# Antibody Fv substitutions against a Campylobacter DUF4406 protein

The target was a DUF4406 domain-containing protein from an uncultured Campylobacter species: MSSHTYIPRIYICSPYTAVASRREARRIAIRALEEADEFFDSKGLAVELFSPVLANSVQYADRSYDEIMKICFMQIDTCGEIFIPSAKTCDLSLIAGSKGIGLEIEYATARGYKIHNYEALRREKFHQNLKGEKK

The starting antibody Fv was: VH: QVQLVQSGAEVKKPGSSVKVSCKASGYIFNKYMHHWVRQAPGQGLEWMGEIHPKYDYTDYNQRFKGRVTITADESTSTAYMELSSLRSEDTAVYYCARERLYGGLGFDIWGQGTLVTVSS VL: DIVMTQTPLSLSVTPGQPASISCRSSQSLDYNNGYTNLHWYLQKPGQSPQLLIYEISNRFSGVPDRFSGSGSGTDFTLKISRVEAEDVGVYYCMQDLYDADTFGQGTKLEIK

Folding the sequences together gives this model.
Amino acid sequence: MSSHTYIPRIYICSPYTAVASRREARRIAIRALEEADEFFDSKGLAVELFSPVLANSVQYADRSYDEIMKICFMQIDTCGEIFIPSAKTCDLSLIAGSKGIGLEIEYATARGYKIHNYEALRREKFHQNLKGEKK
Amino acid sequence: QVQLVQSGAEVKKPGSSVKVSCKASGYIFNKYMHHWVRQAPGQGLEWMGEIHPKYDYTDYNQRFKGRVTITADESTSTAYMELSSLRSEDTAVYYCARERLYGGLGFDIWGQGTLVTVSS
Amino acid sequence: DIVMTQTPLSLSVTPGQPASISCRSSQSLDYNNGYTNLHWYLQKPGQSPQLLIYEISNRFSGVPDRFSGSGSGTDFTLKISRVEAEDVGVYYCMQDLYDADTFGQGTKLEIK
């Protein structure tokens, strides 16, 4: 009998709405995957990466937001860990302003799932609050 | 050294297909997006499509959708572009190119080009 | 598709003199994806294209500082402060924001 080495599966957050095109949403998701790959590689960690945007986006472009988010939450549950992209992927304000990413973080936090690379986004939200740039 | 080396020139008849190869060396092939761009004689550059080998991601210029297939073989670090139902206006030099990591930062490595001539 | 229009299409310059190439997109390239979605390539005679300027104004590694890029929205410019013999070739702008990457039609630079 063979044994299996567990490889963590990481759910890769990326913005989907407020993009220039369907292709741009998918390319931002690719950038997020590239960032996550470099992040875990630099730590010597073997992981499997999962992009909800690449997995779900074309089929669900016209579906209700609530329906899409339910699917994403189930996918987070199967992964058990999430990754938050930084300025390497896209403008950090796009990530900070994403309602979907905010809900994904809240969901993972409530369940005690590990959230990777969150410090850049926490710093950006802190700076925005200090400047009083609430809109 | 970092480079992309393409297969040699081809002469094809209308209605046939061509498959051009693009072998990467000097870097980790499956970490990068790769693109195909063509240039008809005396003309400018035309983007054909893209592939990310690691994530099974492809996308195509809609002008070519249905005739172009882009694939990759990670074990040989080689990208392929196949263009079917060839016409005389497909006569061009076909380039592969690597996109810089994180996308949107331009194509920093280009193959030497492959001339495909389509004639009766 | 986004049309990229370059002017002039041909440019003949005395060595040591400046050159300027304009690139105009049919739609704004301003977008908050963290990148500025306009690049410049040079194709020297008989060679493959090479990256010159990325994200409007950043010189790629090894590109001399006599090359500079600027612009926003729909209007972009490549400048060469002092043209040299090795600058001969065709210059292309490219956008990579929308559904297909598109290039300008090219500007041929020649030495007088």
């Amino acid at each position: 009998m063979s044994s299996h080495t567990y490889i963590p599966r990481i759910y890769i957050c990326s913005p989907y709405t407020a993009v220039a095109s369907r292709r741009e949403a998918r390319r931002i998701a690719i950038r997020a995957l590239e960032e996550a790959d470099e992040f875990f590689d630099s730590k010597g960690l073997a992981v499997e990466l999962f992009s909800p945007v690449l997995a779900n986006s074309v089929q669900y472009a016209d579906r209700s937001y609530d329906e899409i988010m339910k699917i994403c939450f189930m996918q987070i549950d199967t992964c058990g860990e999430i990754f938050i992209p930084s300025a390497k992927t896209c403008d950090l304000s796009l990530i900070a302003g994403s309602k979907g990413i905010g809900l994904e973080i809240e969901y993972a936090t409530a369940r005690g799932y590990k959230i990777h690379n969150y410090e850049a986004l926490r710093r950006e939200k802190f700076h925005q609050n200090l400047k009083g740039e609430k809109k | 050294q970092v480079q992309l080396v393409q297969s040699g020139a081809e002469v094809k008849k209308p209605g046939s297909s061509v498959k051009v190869s693009c072998k990467a060396s000097g870097y980790i092939f499956n970490k990068y997006m790769h693109h195909w761009v063509r240039q008809a004689p005396g003309q400018g550059l035309e983007w054909m499509g893209e592939i990310h080998p690691k994530y099974d991601y492809t996308d195509y210029n809609q002008r070519f959708k249905g005739r172009v297939t882009i694939t990759a073989d990670e074990s040989t670090s080689t990208a392929y572009m196949e263009l079917s139902s060839l016409r005389s206006e497909d006569t061009a030099v076909y380039y592969c190119a690597r996109e810089r990591l994180y996308g949107g930062l331009g194509f920093d490595i280009w193959g030497q080009g492959t001339l495909v001539t389509v004639s009766s | 598709d986004i049309v990229m229009t370059q002017t002039p299409l041909s440019l003949s310059v005395t060595p040591g003199q400046p050159a300027s190439i304009s690139c105009r997109s049919s739609q704004s390239l301003d977008y908050n994806n963290g990148y500025t979605n306009l690049h410049w390539y040079l194709q020297k005679p008989g060679q493959s294209p090479q990256l010159l300027i990325y994200e409007i104004s950043n010189r790629f590694s090894g590109v001399p500082d006599r090359f500079s890029g600027s612009g926003s929205g729909t209007d972009f410019t490549l400048k060469i402060s002092r043209v040299e013999a090795e600058d001969v070739g065709v210059y292309y702008c490219m956008q990579d924001l929308y559904d297909a990457d598109t290039f300008g039609q090219g500007t041929k630079l020649e030495i007088k």

The site centred on a target helix, basic around Arg23 and Arg27, hydrophobic at Ile30 and Leu33, and acidic from Glu34 to Asp41. Target loops around Val19 and Asp91 bordered it. Numbering is sequential along each chain, not by an antibody scheme. All structures and outcomes were computed, and none was confirmed by experiment.

## Mutant 1

Once heavy-chain Tyr55→Leu/Tyr102→Lys was introduced into the starting design, the predicted interaction weakened sharply. Heavy-chain Leu55 still touched target Ile30 and Leu33 but lacked the hydroxyl that had bonded to the latter's backbone. Heavy-chain Lys102 kept none of the tyrosine's contacts with target Arg31, Glu34, Glu35, Glu38 and Lys88.

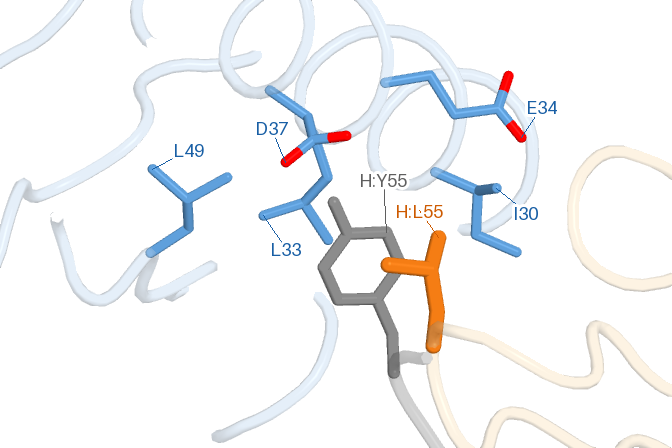
Heavy-chain Tyr55→Leu is shown with the old side chain gray, the new one orange, and target residues including Ile30 and Leu33 blue. Each close-up shows one of several predicted models, with close polar atoms joined by dashes; the text counts only contacts that most of the models share.

## Mutant 2

The heavy-chain Arg100→Lys/light-chain Tyr31→Phe variant was predicted to bind better than the start. Heavy-chain Lys100 lay against target Glu34, where arginine had made no steady contact, and neighbouring heavy-chain Leu101 gained packing with target Arg27, Ile30 and Arg31. These gains may have outweighed the hydrogen bonds to the target's Ala18–Ala20 backbone that light-chain Phe31 gave up. Both substitutions were carried forward.

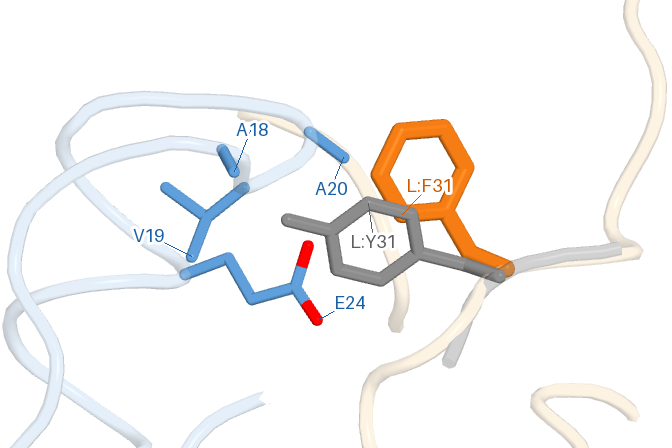
Light-chain Tyr31→Phe is shown beside target Ala18, Val19 and Ala20.

## Mutant 3

Under light-chain Phe31→His/Asn33→Tyr, the modelled interface became stronger than in mutant 2. Light-chain His31 let go of target Val19 and Ala20. Light-chain Tyr33 replaced a hydrogen bond to target Glu24 with packing against Val19, Glu24, Ile28 and Leu94, and bonded to the backbones of Ala20 and Asp91. A ring plausibly suited this largely hydrophobic patch, though neither substitution was tested alone. This became the best design so far.

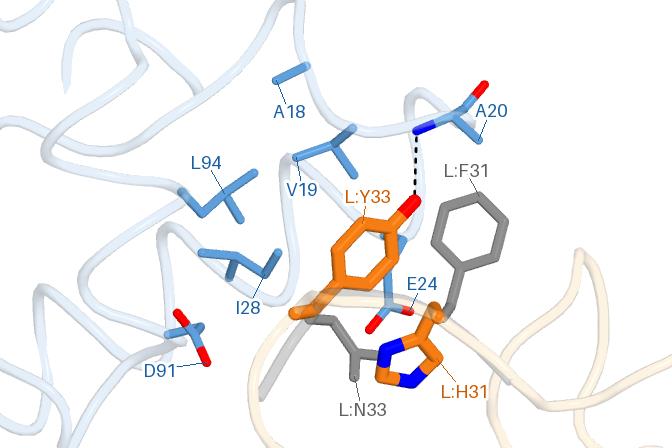
Light-chain Phe31→His/Asn33→Tyr is shown with target Val19, Glu24, Ile28 and Leu94.

## Mutant 4

In the heavy-chain Lys100→Tyr/light-chain Tyr98→Phe variant, predicted recognition was poorer than in mutant 3. Light-chain Phe98 preserved the backbone hydrogen bond to target Arg23. The heavy chain seemed the likelier cause, as its position 100 left target Glu34 and its Leu101 left target Arg27 and Ile30.

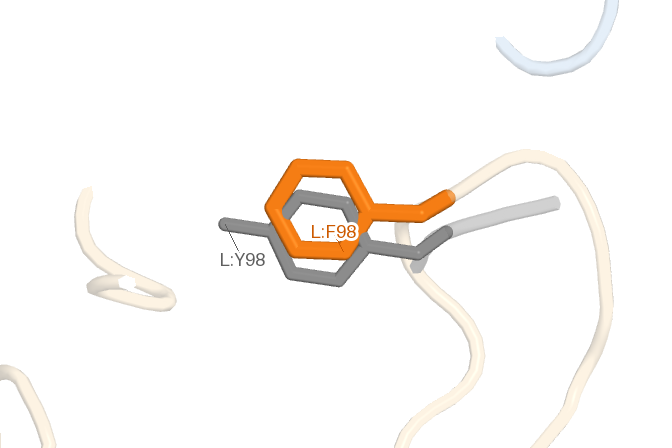
Light-chain Tyr98→Phe is shown, with no target residue near enough to draw.

## Mutant 5

Once heavy-chain Leu101→Gln/light-chain Tyr98→Val was introduced, the computed interaction weakened greatly. Heavy-chain Leu101 had rested on target Arg27 and Ile30, whereas glutamine, perhaps too polar for that surface, only grazed Glu34. Light-chain Val98 lost the backbone bond to target Arg23, though light-chain Asp99 took it over.

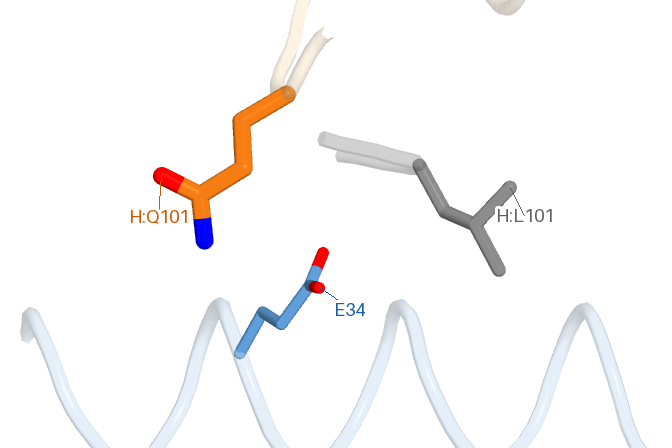
Heavy-chain Leu101→Gln is shown near target Glu34, with the old binder laid onto the new pose.

## Mutant 6

The heavy-chain Lys31→Tyr/Tyr102→Gln variant was predicted to bind worse. Heavy-chain Tyr31 could not replace the lysine's salt bridges to target Asp37 and Asp41. Heavy-chain Gln102 made only a backbone bond to target Arg31, where the ring had spanned Glu34, Glu35, Glu38 and Lys88. Either loss could have loosened the helix's acidic end from the binder.

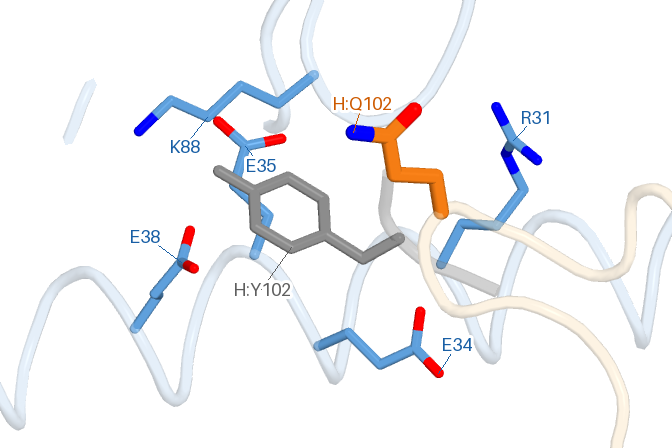
Heavy-chain Tyr102→Gln is shown with target Arg31, Glu34, Glu38 and Lys88.

## Mutant 7

Under heavy-chain Tyr55→Val/light-chain Tyr35→Arg, the modelled interface became much weaker. Light-chain Tyr35 had bonded to target Glu24 and covered Ile28; arginine instead brought a probably repulsive charge near target Arg27 and Arg31. The shorter heavy-chain Val55 traded target Ile30 and Leu33 for Leu54.

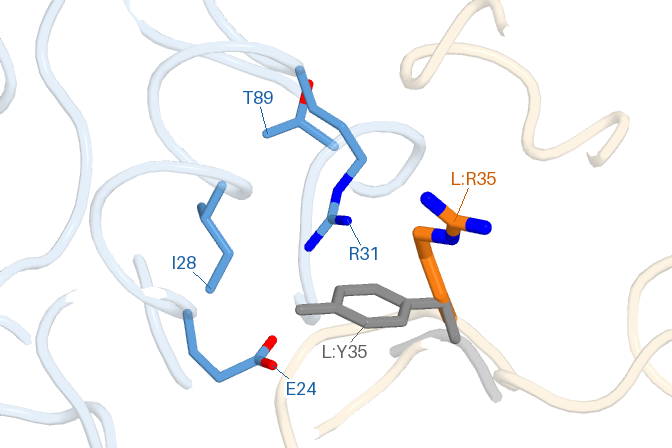
Light-chain Tyr35→Arg is shown with target Glu24, Ile28 and Arg31.

## Mutant 8

In the heavy-chain Leu101→Ile/light-chain Gly34→Lys variant, predicted recognition was far poorer. Heavy-chain Ile101 still met target Arg27 and Ile30 but lacked the backbone bonds to Arg31 and Glu34. Light-chain Lys34 reached target Cys90, while light-chain Tyr33 lost its bond to target Asp91. Adding a beta branch or replacing glycine may have distorted the respective loop.

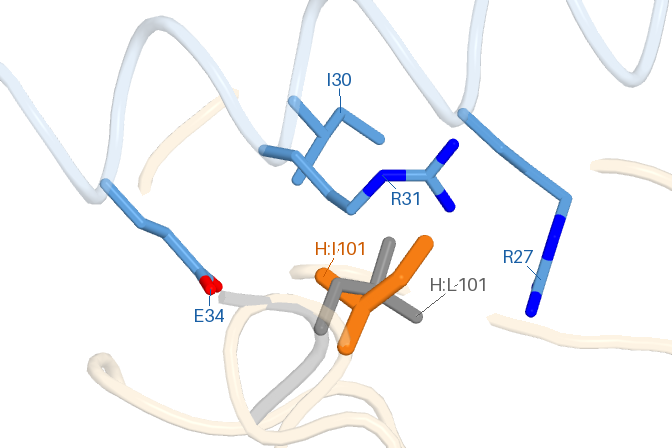
Heavy-chain Leu101→Ile is shown with target Arg27, Ile30, Arg31 and Glu34.

## Mutant 9

Once heavy-chain Tyr102→His/light-chain Asp101→Trp was introduced, the predicted interaction weakened. Of the tyrosine's partners, heavy-chain His102 retained only target Glu38. Light-chain Trp101 exchanged a salt bridge with target Arg23 for packing against Arg27, which lost its bridge to heavy-chain Glu50. Added bulk apparently did not repay these losses.

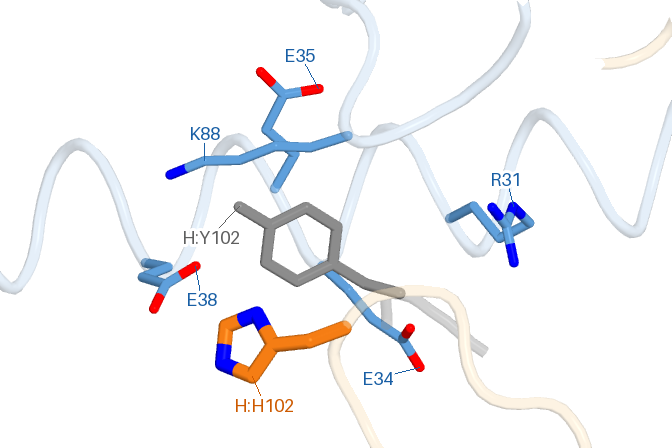
Heavy-chain Tyr102→His is shown with target Glu34, Glu35, Glu38 and Lys88.

## Mutant 10

The heavy-chain Leu101→Asp/light-chain Ala100→Gln variant was predicted to bind worse. Heavy-chain Asp101 made no lasting contact, suggesting that a short carboxylate could not stand in for leucine on target Arg27 and Ile30. Light-chain position 100 only brushed target Arg23, before and after.

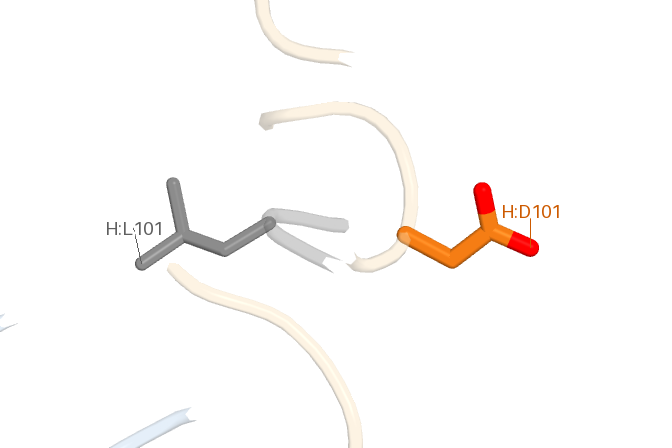
Heavy-chain Leu101→Asp is shown with the old binder laid onto the new pose and no target residue near enough to draw.

## Mutant 11

Under light-chain Tyr33→Lys/Asp96→Ser, the computed interface became far weaker. Light-chain Lys33 abandoned the patch around target Ile28 and hardly reached Asp91, while light-chain Ser96 lost the salt bridge to target Arg27. Ring packing and charge pairing went together, so their costs could not be separated.

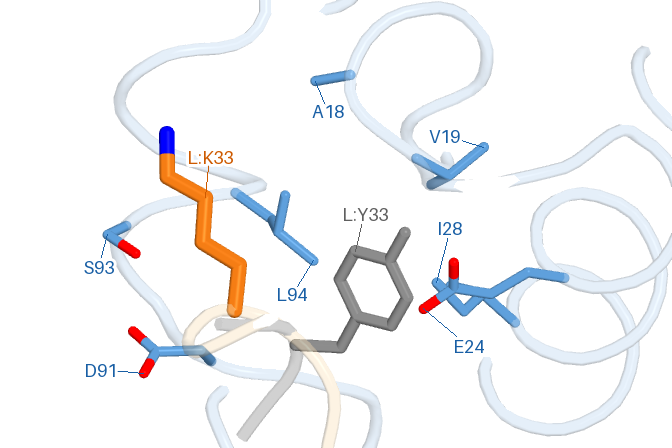
Light-chain Tyr33→Lys is shown with target Val19, Ile28, Asp91 and Leu94.

## Mutant 12

In the heavy-chain Leu101→Phe/light-chain Ala100→Gln variant, predicted recognition was poorer. Heavy-chain Phe101 sat on target Glu34 instead of Arg27 and Ile30, hinting that shape mattered as well as hydrophobicity. Light-chain Gln100 again only skimmed target Arg23, but could have contributed here and in mutant 10.

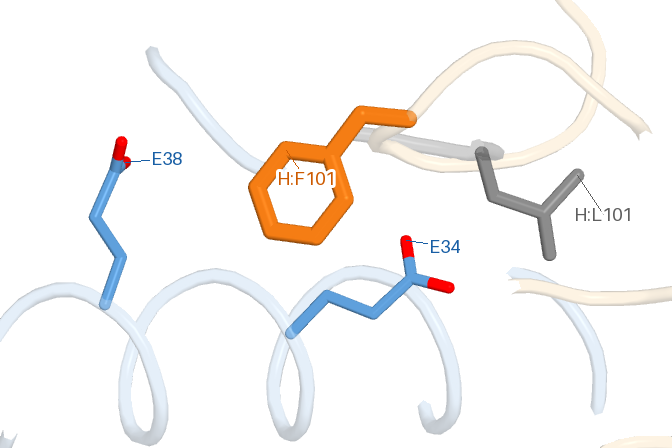
Heavy-chain Leu101→Phe is shown near target Glu34 and Glu38, with the old binder laid onto the new pose.

## Mutant 13

Once heavy-chain Lys100→Arg/light-chain Tyr33→Arg was introduced, the modelled interaction weakened sharply. Light-chain Arg33 kept only target Leu94 from the tyrosine's patch. Restored heavy-chain Arg100 lost target Glu34, and heavy-chain Leu101 slipped off target Arg27 and Ile30, suggesting that these neighbours worked together.

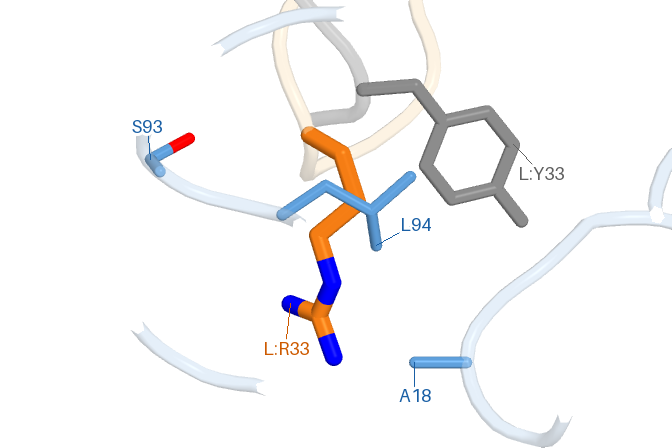
Light-chain Tyr33→Arg is shown near target Ala18, Ser93 and Leu94, with the old binder laid onto the new pose.

## Mutant 14

The heavy-chain Lys100→Ile/light-chain Tyr33→Asn variant was predicted to bind much worse. Light-chain Asn33 contacted only target Glu24, presumably too small to span the patch. Heavy-chain Ile100 lost target Glu34, and the salt bridges from heavy-chain Lys31 to target Asp37 and Asp41 also disappeared.

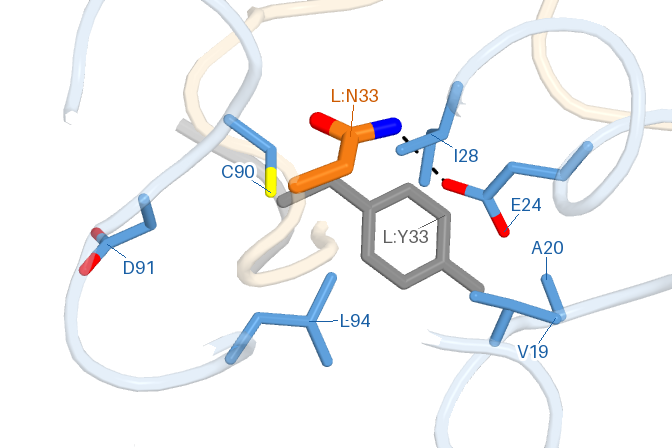
Light-chain Tyr33→Asn is shown with target Val19, Glu24, Ile28 and Leu94.

## Mutant 15

Under heavy-chain Glu50→Asp/Tyr55→Gly, the predicted interface became much weaker. Heavy-chain Glu50 had bridged target Arg23 and Arg27, and heavy-chain Tyr55 had covered target Ile30 and Leu33. Shortening both may have broken these contacts, but the mutant's placement was too uncertain to tell.

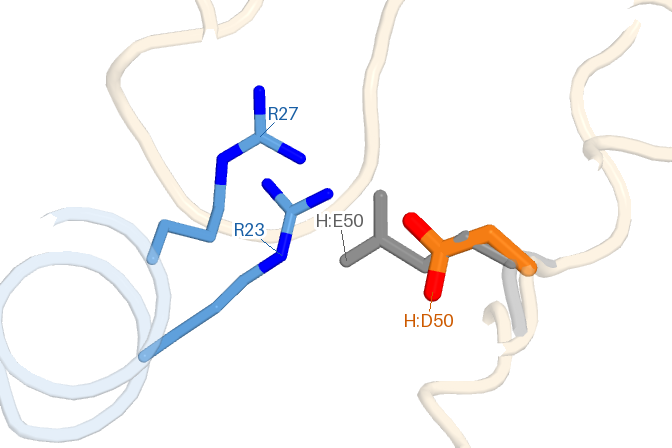
Heavy-chain Glu50→Asp is shown near target Arg23 and Arg27, with the variant laid onto the earlier design's pose.

## Mutant 16

In the heavy-chain Tyr57→Met/light-chain Asn32→Lys variant, computed recognition was far poorer. Heavy-chain Tyr57 had leaned on target Arg26 and Ile30, while light-chain Asn32 had scarcely met target Asp91. No reliable arrangement emerged, so new contacts could not explain the result.

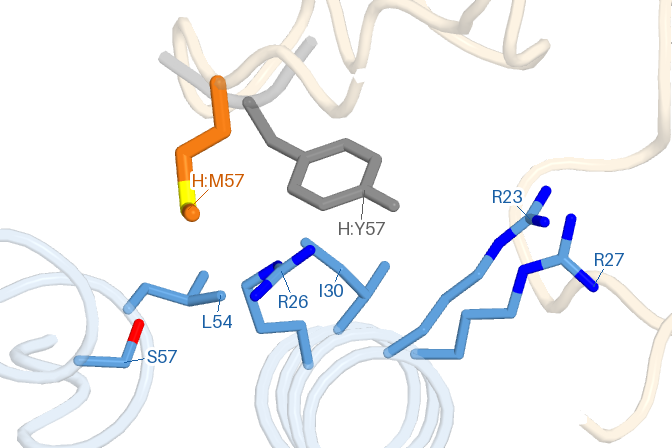
Heavy-chain Tyr57→Met is shown with target Arg26, Ile30 and Leu54.

## Mutant 17

Once heavy-chain Tyr55→Met/Tyr102→Lys was introduced, the predicted interaction weakened greatly. Heavy-chain Met55 preserved packing with target Ile30 and Leu33. Heavy-chain Lys102 formed a salt bridge to target Glu38, but the ring's broad contact vanished, as did packing by heavy-chain Lys100 and Leu101. As in mutant 1, complementary charge seemed a poor substitute for tyrosine.

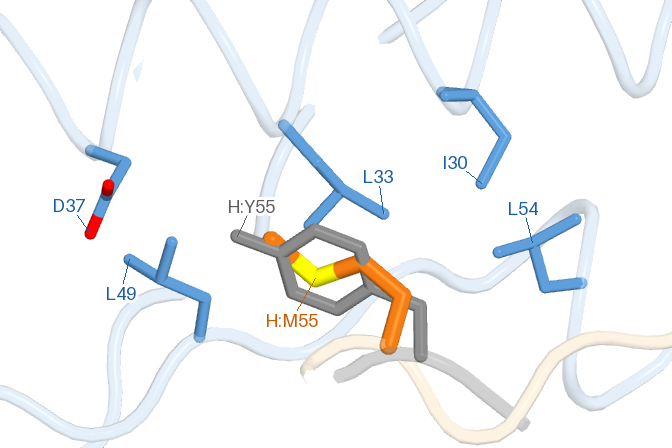
Heavy-chain Tyr55→Met is shown with target Ile30, Leu33 and Leu54.

## The final design and what the target favored

Mutant 3 was the best overall, with predicted binding far better than the start. It carried heavy-chain Arg100→Lys and light-chain Tyr31→His/Asn33→Tyr: VH: QVQLVQSGAEVKKPGSSVKVSCKASGYIFNKYMHHWVRQAPGQGLEWMGEIHPKYDYTDYNQRFKGRVTITADESTSTAYMELSSLRSEDTAVYYCAREKLYGGLGFDIWGQGTLVTVSS VL: DIVMTQTPLSLSVTPGQPASISCRSSQSLDHNYGYTNLHWYLQKPGQSPQLLIYEISNRFSGVPDRFSGSGSGTDFTLKISRVEAEDVGVYYCMQDLYDADTFGQGTKLEIK

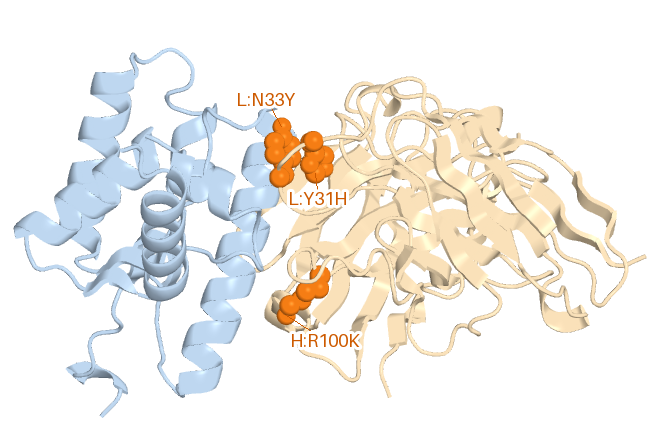
The final complex is shown with the target pale blue, the binder pale orange, and side chains differing from the start as orange spheres.

Because substitutions came in pairs, preferences at single positions remained inferences. The predictions favored tyrosine at light-chain 33, against target Val19, Ile28 and Leu94, and at heavy-chain 102, across target Glu34, Glu35 and Glu38. Around target Ile30 they favored heavy-chain Leu101, Tyr55 and Tyr57, with light-chain Tyr35 over target Ile28.

Matched charges flanked this packing. Heavy-chain Glu50, Asp59 and Glu99 and light-chain Asp96 and Asp101 faced target Arg23 or Arg27, while heavy-chain Lys31, Lys54 and Lys100 faced the acidic end. Of these, heavy-chain Lys54, Asp59 and Glu99 were never varied.

The predictions disfavored designs that swapped the packing tyrosines for smaller or charged residues, reshaped heavy-chain Leu101, replaced light-chain Gly34, shortened or removed the bridging acids, or put positive charge beside the target's arginines.